# Designing an antibody against an acyl carrier protein

Target, acyl carrier protein from Aliivibrio fischeri: MLNIDVVIDAMDAAGISLDSDVTLKENQDIIFEDLGLDSLDLFNLFLELENLTDRAVPDEEVDNFKTISDILTKY

Starting antibody Fv, numbered sequentially along each chain: VH: QVQLVQSGAEVKKPGASVKVSCKASGYTFTDSPIHWVRQAPGQGLEWMGWISPKKDNTNYAQKFQGRVTMTRDTSISTAYMELSRLRSDDTAVYYCARNNGESILSTAYALLYWGQGTLVTVSS VL: DIQMTQSPSSLSASVGDRVTITCRASQSINNYLNWYQQKPGKAPKLLIYAASSLESGVPSRFSGSGSGTDFTLTISSLQPEDFATYYCQQFRSLPLTFGQGTKVEIK

Backbone model:
Amino acid sequence: MLNIDVVIDAMDAAGISLDSDVTLKENQDIIFEDLGLDSLDLFNLFLELENLTDRAVPDEEVDNFKTISDILTKY
Amino acid sequence: QVQLVQSGAEVKKPGASVKVSCKASGYTFTDSPIHWVRQAPGQGLEWMGWISPKKDNTNYAQKFQGRVTMTRDTSISTAYMELSRLRSDDTAVYYCARNNGESILSTAYALLYWGQGTLVTVSS
Amino acid sequence: DIQMTQSPSSLSASVGDRVTITCRASQSINNYLNWYQQKPGKAPKLLIYAASSLESGVPSRFSGSGSGTDFTLTISSLQPEDFATYYCQQFRSLPLTFGQGTKVEIK
Repeated sequence: MLNIDVVIDAMDAAGISLDSDVTLKENQDIIFEDLGLDSLDLFNLFLELENLTDRAVPDEEVDNFKTISDILTKY
Repeated sequence: QVQLVQSGAEVKKPGASVKVSCKASGYTFTDSPIHWVRQAPGQGLEWMGWISPKKDNTNYAQKFQGRVTMTRDTSISTAYMELSRLRSDDTAVYYCARNNGESILSTAYALLYWGQGTLVTVSS
Repeated sequence: DIQMTQSPSSLSASVGDRVTITCRASQSINNYLNWYQQKPGKAPKLLIYAASSLESGVPSRFSGSGSGTDFTLTISSLQPEDFATYYCQQFRSLPLTFGQGTKVEIK
């Protein structure tokens, strides 16, 4: 259902900008904080994923999703 | 303690620009975006946009696109909002505000900490 | 843009009254709604986030409910310090938008 291209599309729709040297496909295991995402970036990312999948992430589940790989395996 | 301290009141003529500062303390400035919200006298609250100090990126409400510029200086933990081509209906108290900065999705846009406000009066 | 409409625009109440303020969104915002209190000359104060979650330090007489388009702020027993203007704010989409406010006045 979810693949890396869907997550990339969601990040683009959320307006998340990363350093030009970062490839998301090669950095799936880096925690979002180290990718430079703040709390607004995370909310906007999960809002776009909610739009695509009809699933919201409750606050108590947020710790399950620290990396792109977590989204791909646990969402 | 988190504090947001804003620059003092301003009186401007129509057509001028104003630049309001918001100095942050008590947290790591780059951890949380700064929002700007204004309130005309006797009126409600109006969101203007935010700036992320970490990436120096912004999101402006469409109403202000082309007239507002939000910037920051991380060396002094200060955000700025500049509004150009002022008109009388830009008279308002301008607030800076931020969320609690934690990784809790439900609070991402919950504005917990506010500056004291800056009155900008635009009169001919 | 998502418009937020509060009702009533103002009300008069006595200390001890139960006060209910409503907020309606122009489209579904799930539970992405916050409530603020503002006293004259002061910045807004966050009361409720995500429709029903009470911010730390806010008295338990404040509660929020609702989802979708219809939301309610309730003050179970109005206190003298609660005379203020109350705003709802959606965060389902940008731009963030506030209701026009509800002024709660002493009767």

All structures here are modeled, so every binding effect is a prediction rather than a measurement.

## Mutant 1

Problem: Are heavy P33F, N99K and A108F predicted to make this binder stickier?

Solution: No, far less sticky, with no reliable placement on the target. Heavy P33 originally touches target D38 and L40, N99 hydrogen-bonds to target S39, and A108 meets target F43. Three larger side chains may crowd this patch. Like any mutant that brings no improvement, this one is discarded.

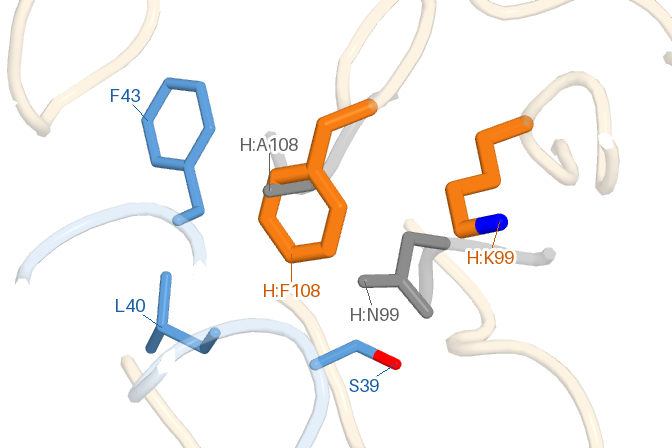
Heavy A108F and N99K near target S39, L40 and F43, with old side chains gray, new ones orange and target residues blue. In every panel, a dashed line is a polar contact in that particular model; only those that persist from model to model count as bonds in the text.

## Mutant 2

Problem: With heavy S52K, I104V and Y109F, does the modeled binder still hold on as well?

Solution: No, much less well, and its position is uncertain. Heavy S52 hydrogen-bonds to target D38, and I104 rests against target D59. Y109F removes the hydroxyl that bonds to target N44, a plausible but unisolated cause.

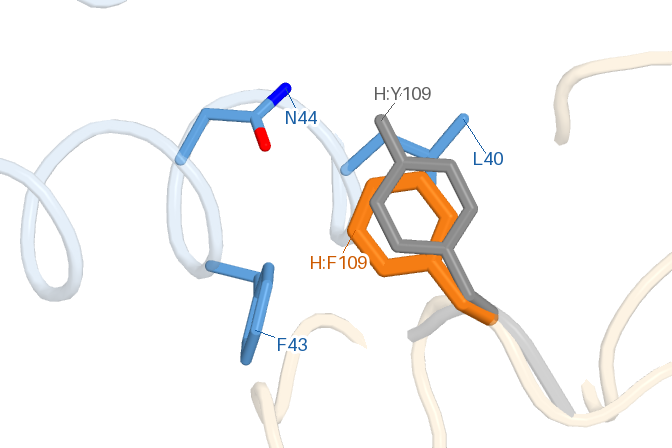
Heavy Y109F, overlaid on the earlier pose, beside target L40, F43 and N44.

## Mutant 3

Problem: Any predicted binding penalty from heavy K54S, L105F and S106A?

Solution: Yes, a large one, leaving no dependable complex. Heavy K54 lies against target G36, and L105 occupies a hydrophobic patch around target F43 and F46. Alanine cannot reproduce heavy S106's side-chain hydrogen bond to target D59, which may matter.

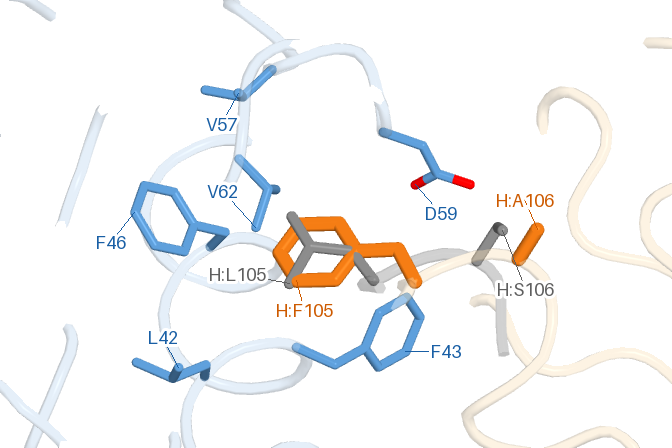
Heavy L105F and S106A with target F43, F46 and D59.

## Mutant 4

Problem: Suppose heavy S103G, I104P and A108G were present. Would we expect a poorer binder?

Solution: Yes, far poorer, without a settled binding position. In heavy CDR-H3, S103 grazes target L42 and V62, I104 meets target D59, and A108 meets target F43. Proline restricts the backbone while glycines loosen it, so together they may reshape the loop.

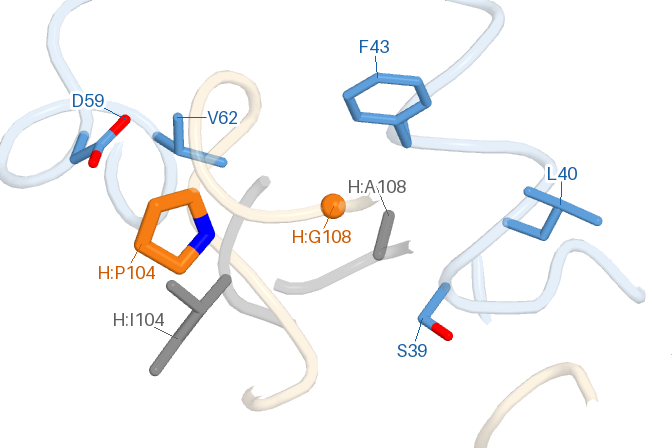
Heavy I104P and A108G near target F43, D59 and V62.

## Mutant 5

Problem: Do heavy Y109T with light Y32F and F91A push predicted affinity up or down?

Solution: Sharply down, and the docking is unresolved. Heavy Y109 and light F91 lose rings that cover target F43, while light Y32 loses its hydroxyl for bonding to target E50. Any of these could contribute.

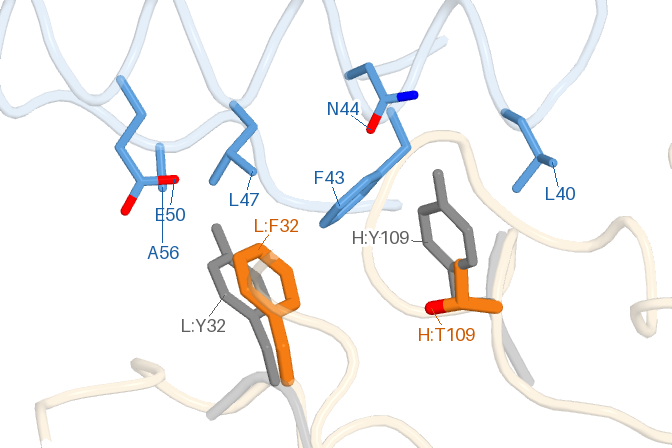
Light Y32F and heavy Y109T, overlaid on the earlier pose, near target F43, N44 and E50.

## Mutant 6

Problem: If only heavy E102K and S106V were changed, would predicted binding remain the same?

Solution: No, it would fall greatly, with no trustworthy arrangement. E102K reverses a charge that only skims target S39. S106V puts a branched, nonpolar group where a hydroxyl bonds to target D59, probably a poor match for that carboxylate.

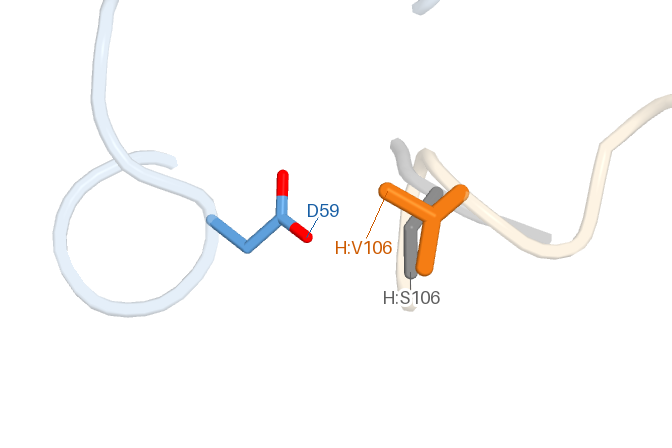
Heavy S106V beside target D59.

## Mutant 7

Problem: Do heavy K55M and S106K make the modeled binder stickier?

Solution: No, much less sticky, and it cannot be placed reliably. Heavy K55, beside target G36, loses its charge. Lysine at heavy 106 could in principle pair with target D59, but may be too long for serine's place.

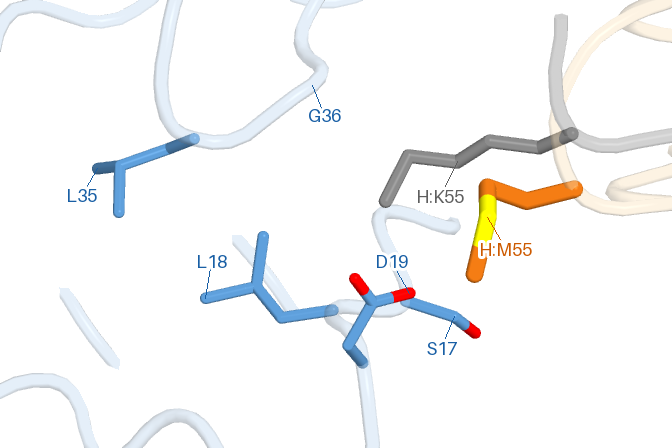
Heavy K55M near target S17, D19 and G36.

## Mutant 8

Problem: With heavy P33E, S52K and I104L, is the binder expected to hold on as well?

Solution: Yes, and even better, making this the best design so far. Heavy K52 trades serine's hydrogen bond to target D38 for salt bridges with D38 and D41, and touches L40. Heavy E33 keeps target L40 but loses D38, while heavy L104 still meets target D59.

Charge pairing plausibly helps, though S52K also appears in mutant 2, so its companions evidently matter.

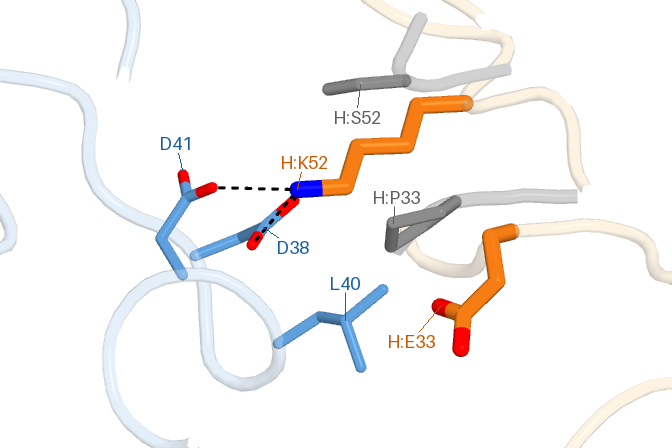
Heavy S52K and P33E with target D38, L40 and D41.

## Mutant 9

Problem: Any modeled penalty from heavy A108V and light F91R?

Solution: Yes, a penalty. Heavy V108 adds target S39 and L40 to its F43 contact, and light R91 leaves target F43 for a salt bridge with D59. Meanwhile heavy L104 loses target D59, and heavy L105 shifts from target F46 and V57 toward S39 and D59. The disturbed packing seems to outweigh the gains.

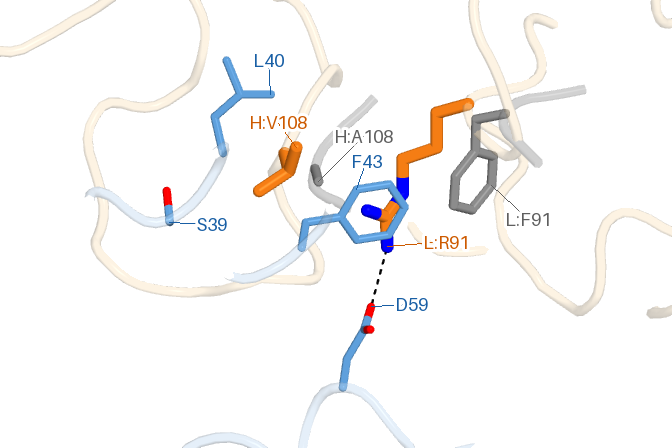
Heavy A108V and light F91R with target S39, L40, F43 and D59.

## Mutant 10

Problem: Suppose light N30H were present. Would the predicted binder be poorer?

Solution: Yes, poorer. This CDR-L1 asparagine hydrogen-bonds to target E50, whereas histidine only brushes E50 and A56. The ring apparently cannot position a donor as the amide does.

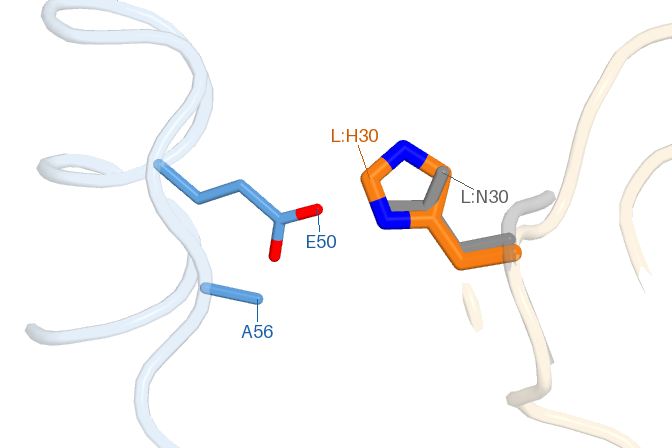
Light N30H near target E50 and A56.

## Mutant 11

Problem: Does heavy L105F move computed affinity up or down?

Solution: Up, and it joins the best design so far. Phenylalanine keeps leucine's contacts with target F43, F46, V57 and V62 and the backbone hydrogen bond to D59. It also reaches target L42, which leucine no longer touches in mutant 8.

The ring probably fills this hydrophobic patch better. Mutant 3's loss therefore likely reflects its other replacements or its different background.

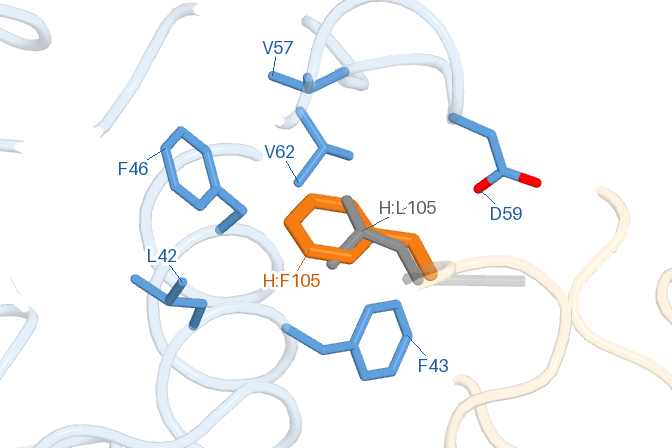
Heavy L105F among target L42, F43, F46, V57 and V62.

## Mutant 12

Problem: If light F91V were the only difference, would modeled binding remain the same?

Solution: No, it would decrease. Phenylalanine in CDR-L3 presses against target F43, but valine scarcely reaches F43 or L47. Light Y32 picks up contact with target F43, apparently too little to compensate.

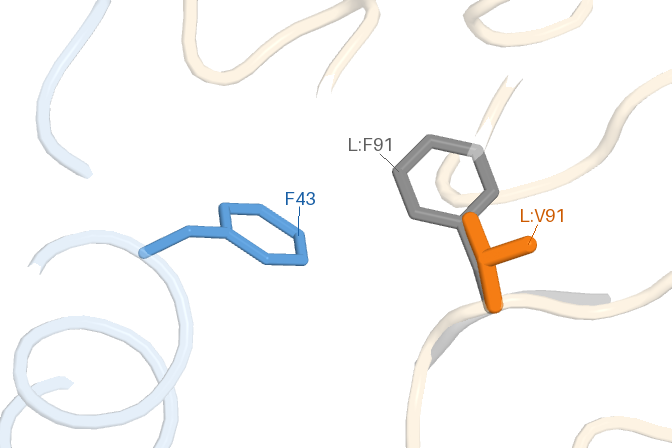
Light F91V beside target F43.

## Mutant 13

Problem: Should we expect heavy S106I and Y109W to make the binder stickier?

Solution: No, far less sticky, with no credible complex. Both remove hydroxyls, the partners of target D59 and N44 respectively, and add bulk. Their individual effects cannot be separated.

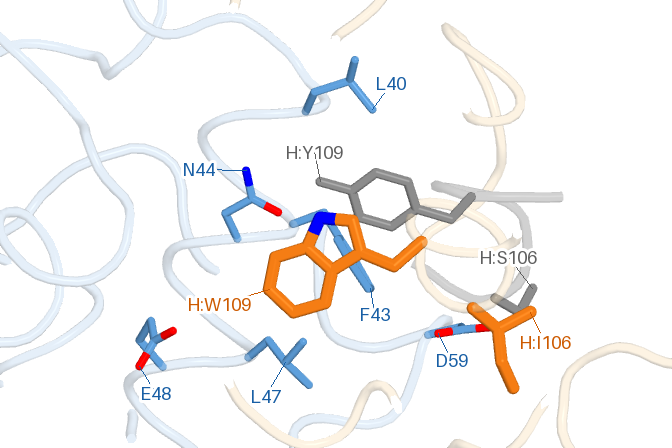
Heavy Y109W and S106I near target L40, F43, N44 and D59.

## Mutant 14

Problem: Does the heavy K55G mutant still hold on as well in the prediction?

Solution: No, less well. In the best design so far, this CDR-H2 lysine forms a salt bridge with target D19 and hydrogen-bonds to the backbone of target S17 and G36. Glycine makes no lasting contact. Heavy K52 also loses packing against target D38 and L40, suggesting that K55 steadies the loop.

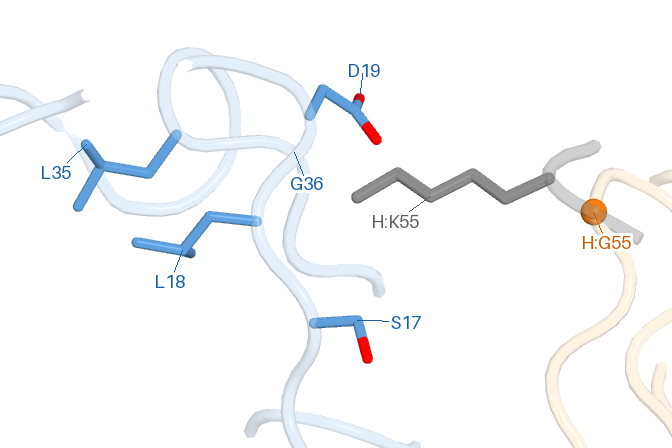
Heavy K55G near target S17, D19 and G36.

## Mutant 15

Problem: Any computed penalty from heavy S103G and A108S?

Solution: None; it's a bonus, and both enter the best design so far. Heavy 103 still just grazes target S39, and heavy 108 still touches target F43. These unchanged contacts do not explain the gain, and neither replacement can be credited alone.

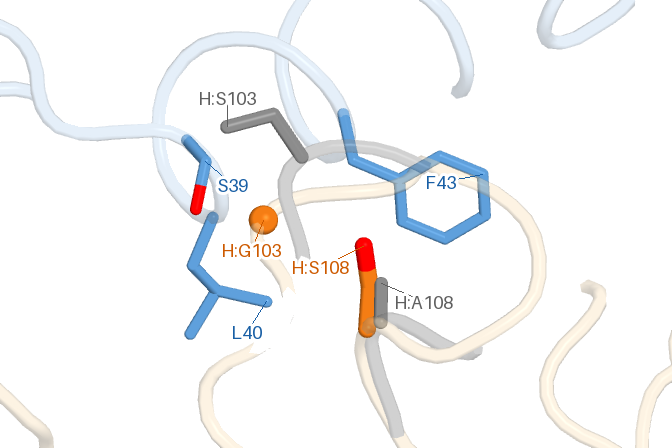
Heavy A108S and S103G near target S39, L40 and F43.

## Mutant 16

Problem: Suppose heavy T107S were present. Would the modeled binder be poorer?

Solution: No, about as good as before, so threonine stays. Neither side chain engages the target consistently, which probably makes the lost methyl group unimportant.

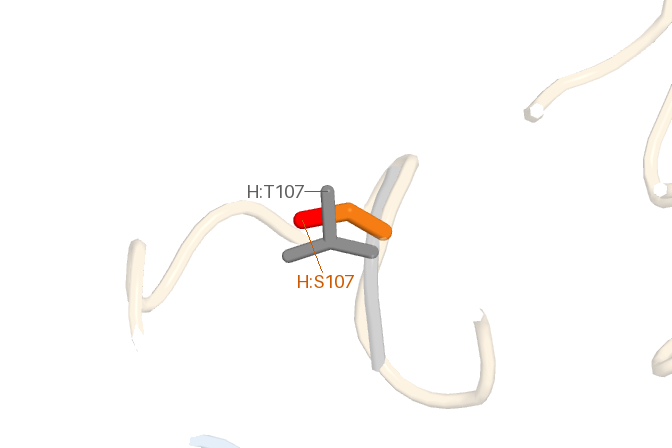
Heavy T107S, with no target residue close enough to draw.

## Mutant 17

Problem: Do heavy F105M with light Y32W and F91Y push expected affinity up or down?

Solution: Far down, and the binding position becomes doubtful. Flexible methionine replaces the ring in the target's hydrophobic patch. Light Y32W removes the hydroxyl that bonds to target E50, and F91Y adds one near target F43. No single cause is isolated.

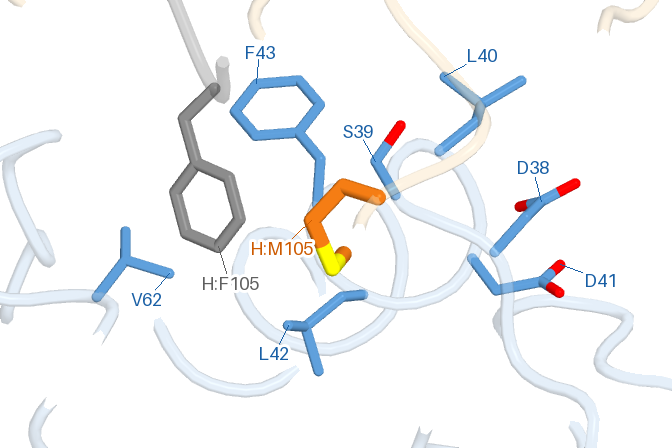
Heavy F105M, overlaid on the earlier pose, near target L42, F43 and V62.

## What this target wants

Mutant 15 is best overall, with a confidently modeled interface and far better predicted binding than the start. It carries heavy P33E, S52K, S103G, I104L, L105F and A108S, with the light chain unchanged.

Final design: VH: QVQLVQSGAEVKKPGASVKVSCKASGYTFTDSEIHWVRQAPGQGLEWMGWIKPKKDNTNYAQKFQGRVTMTRDTSISTAYMELSRLRSDDTAVYYCARNNGEGLFSTSYALLYWGQGTLVTVSS VL: DIQMTQSPSSLSASVGDRVTITCRASQSINNYLNWYQQKPGKAPKLLIYAASSLESGVPSRFSGSGSGTDFTLTISSLQPEDFATYYCQQFRSLPLTFGQGTKVEIK

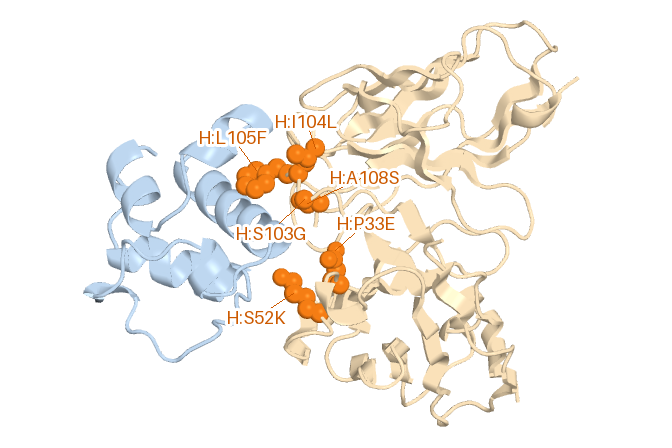
The final complex, with the target pale blue, the binder pale orange and changed side chains as orange spheres.

The predictions favor aromatic side chains around target F43: heavy F105, which also reaches target L42, F46, V57 and V62, together with heavy Y109 and light F91. Heavy 108 does best with something small, here serine.

Around that core, they favor partners for the target's acids: lysines at heavy 52 and 55 for target D38, D41 and D19, serine at heavy 106 for target D59, and light N30, Y32 and R92 for target E50.

Avoid shrinking light F91, stripping heavy K55's side chain or putting histidine at light 30. Be wary of replacing heavy S106 or Y109: every mutant that does so fares far worse, though always alongside other replacements. A new salt bridge offers no predicted advantage when it comes, as in mutant 9, with disrupted hydrophobic packing.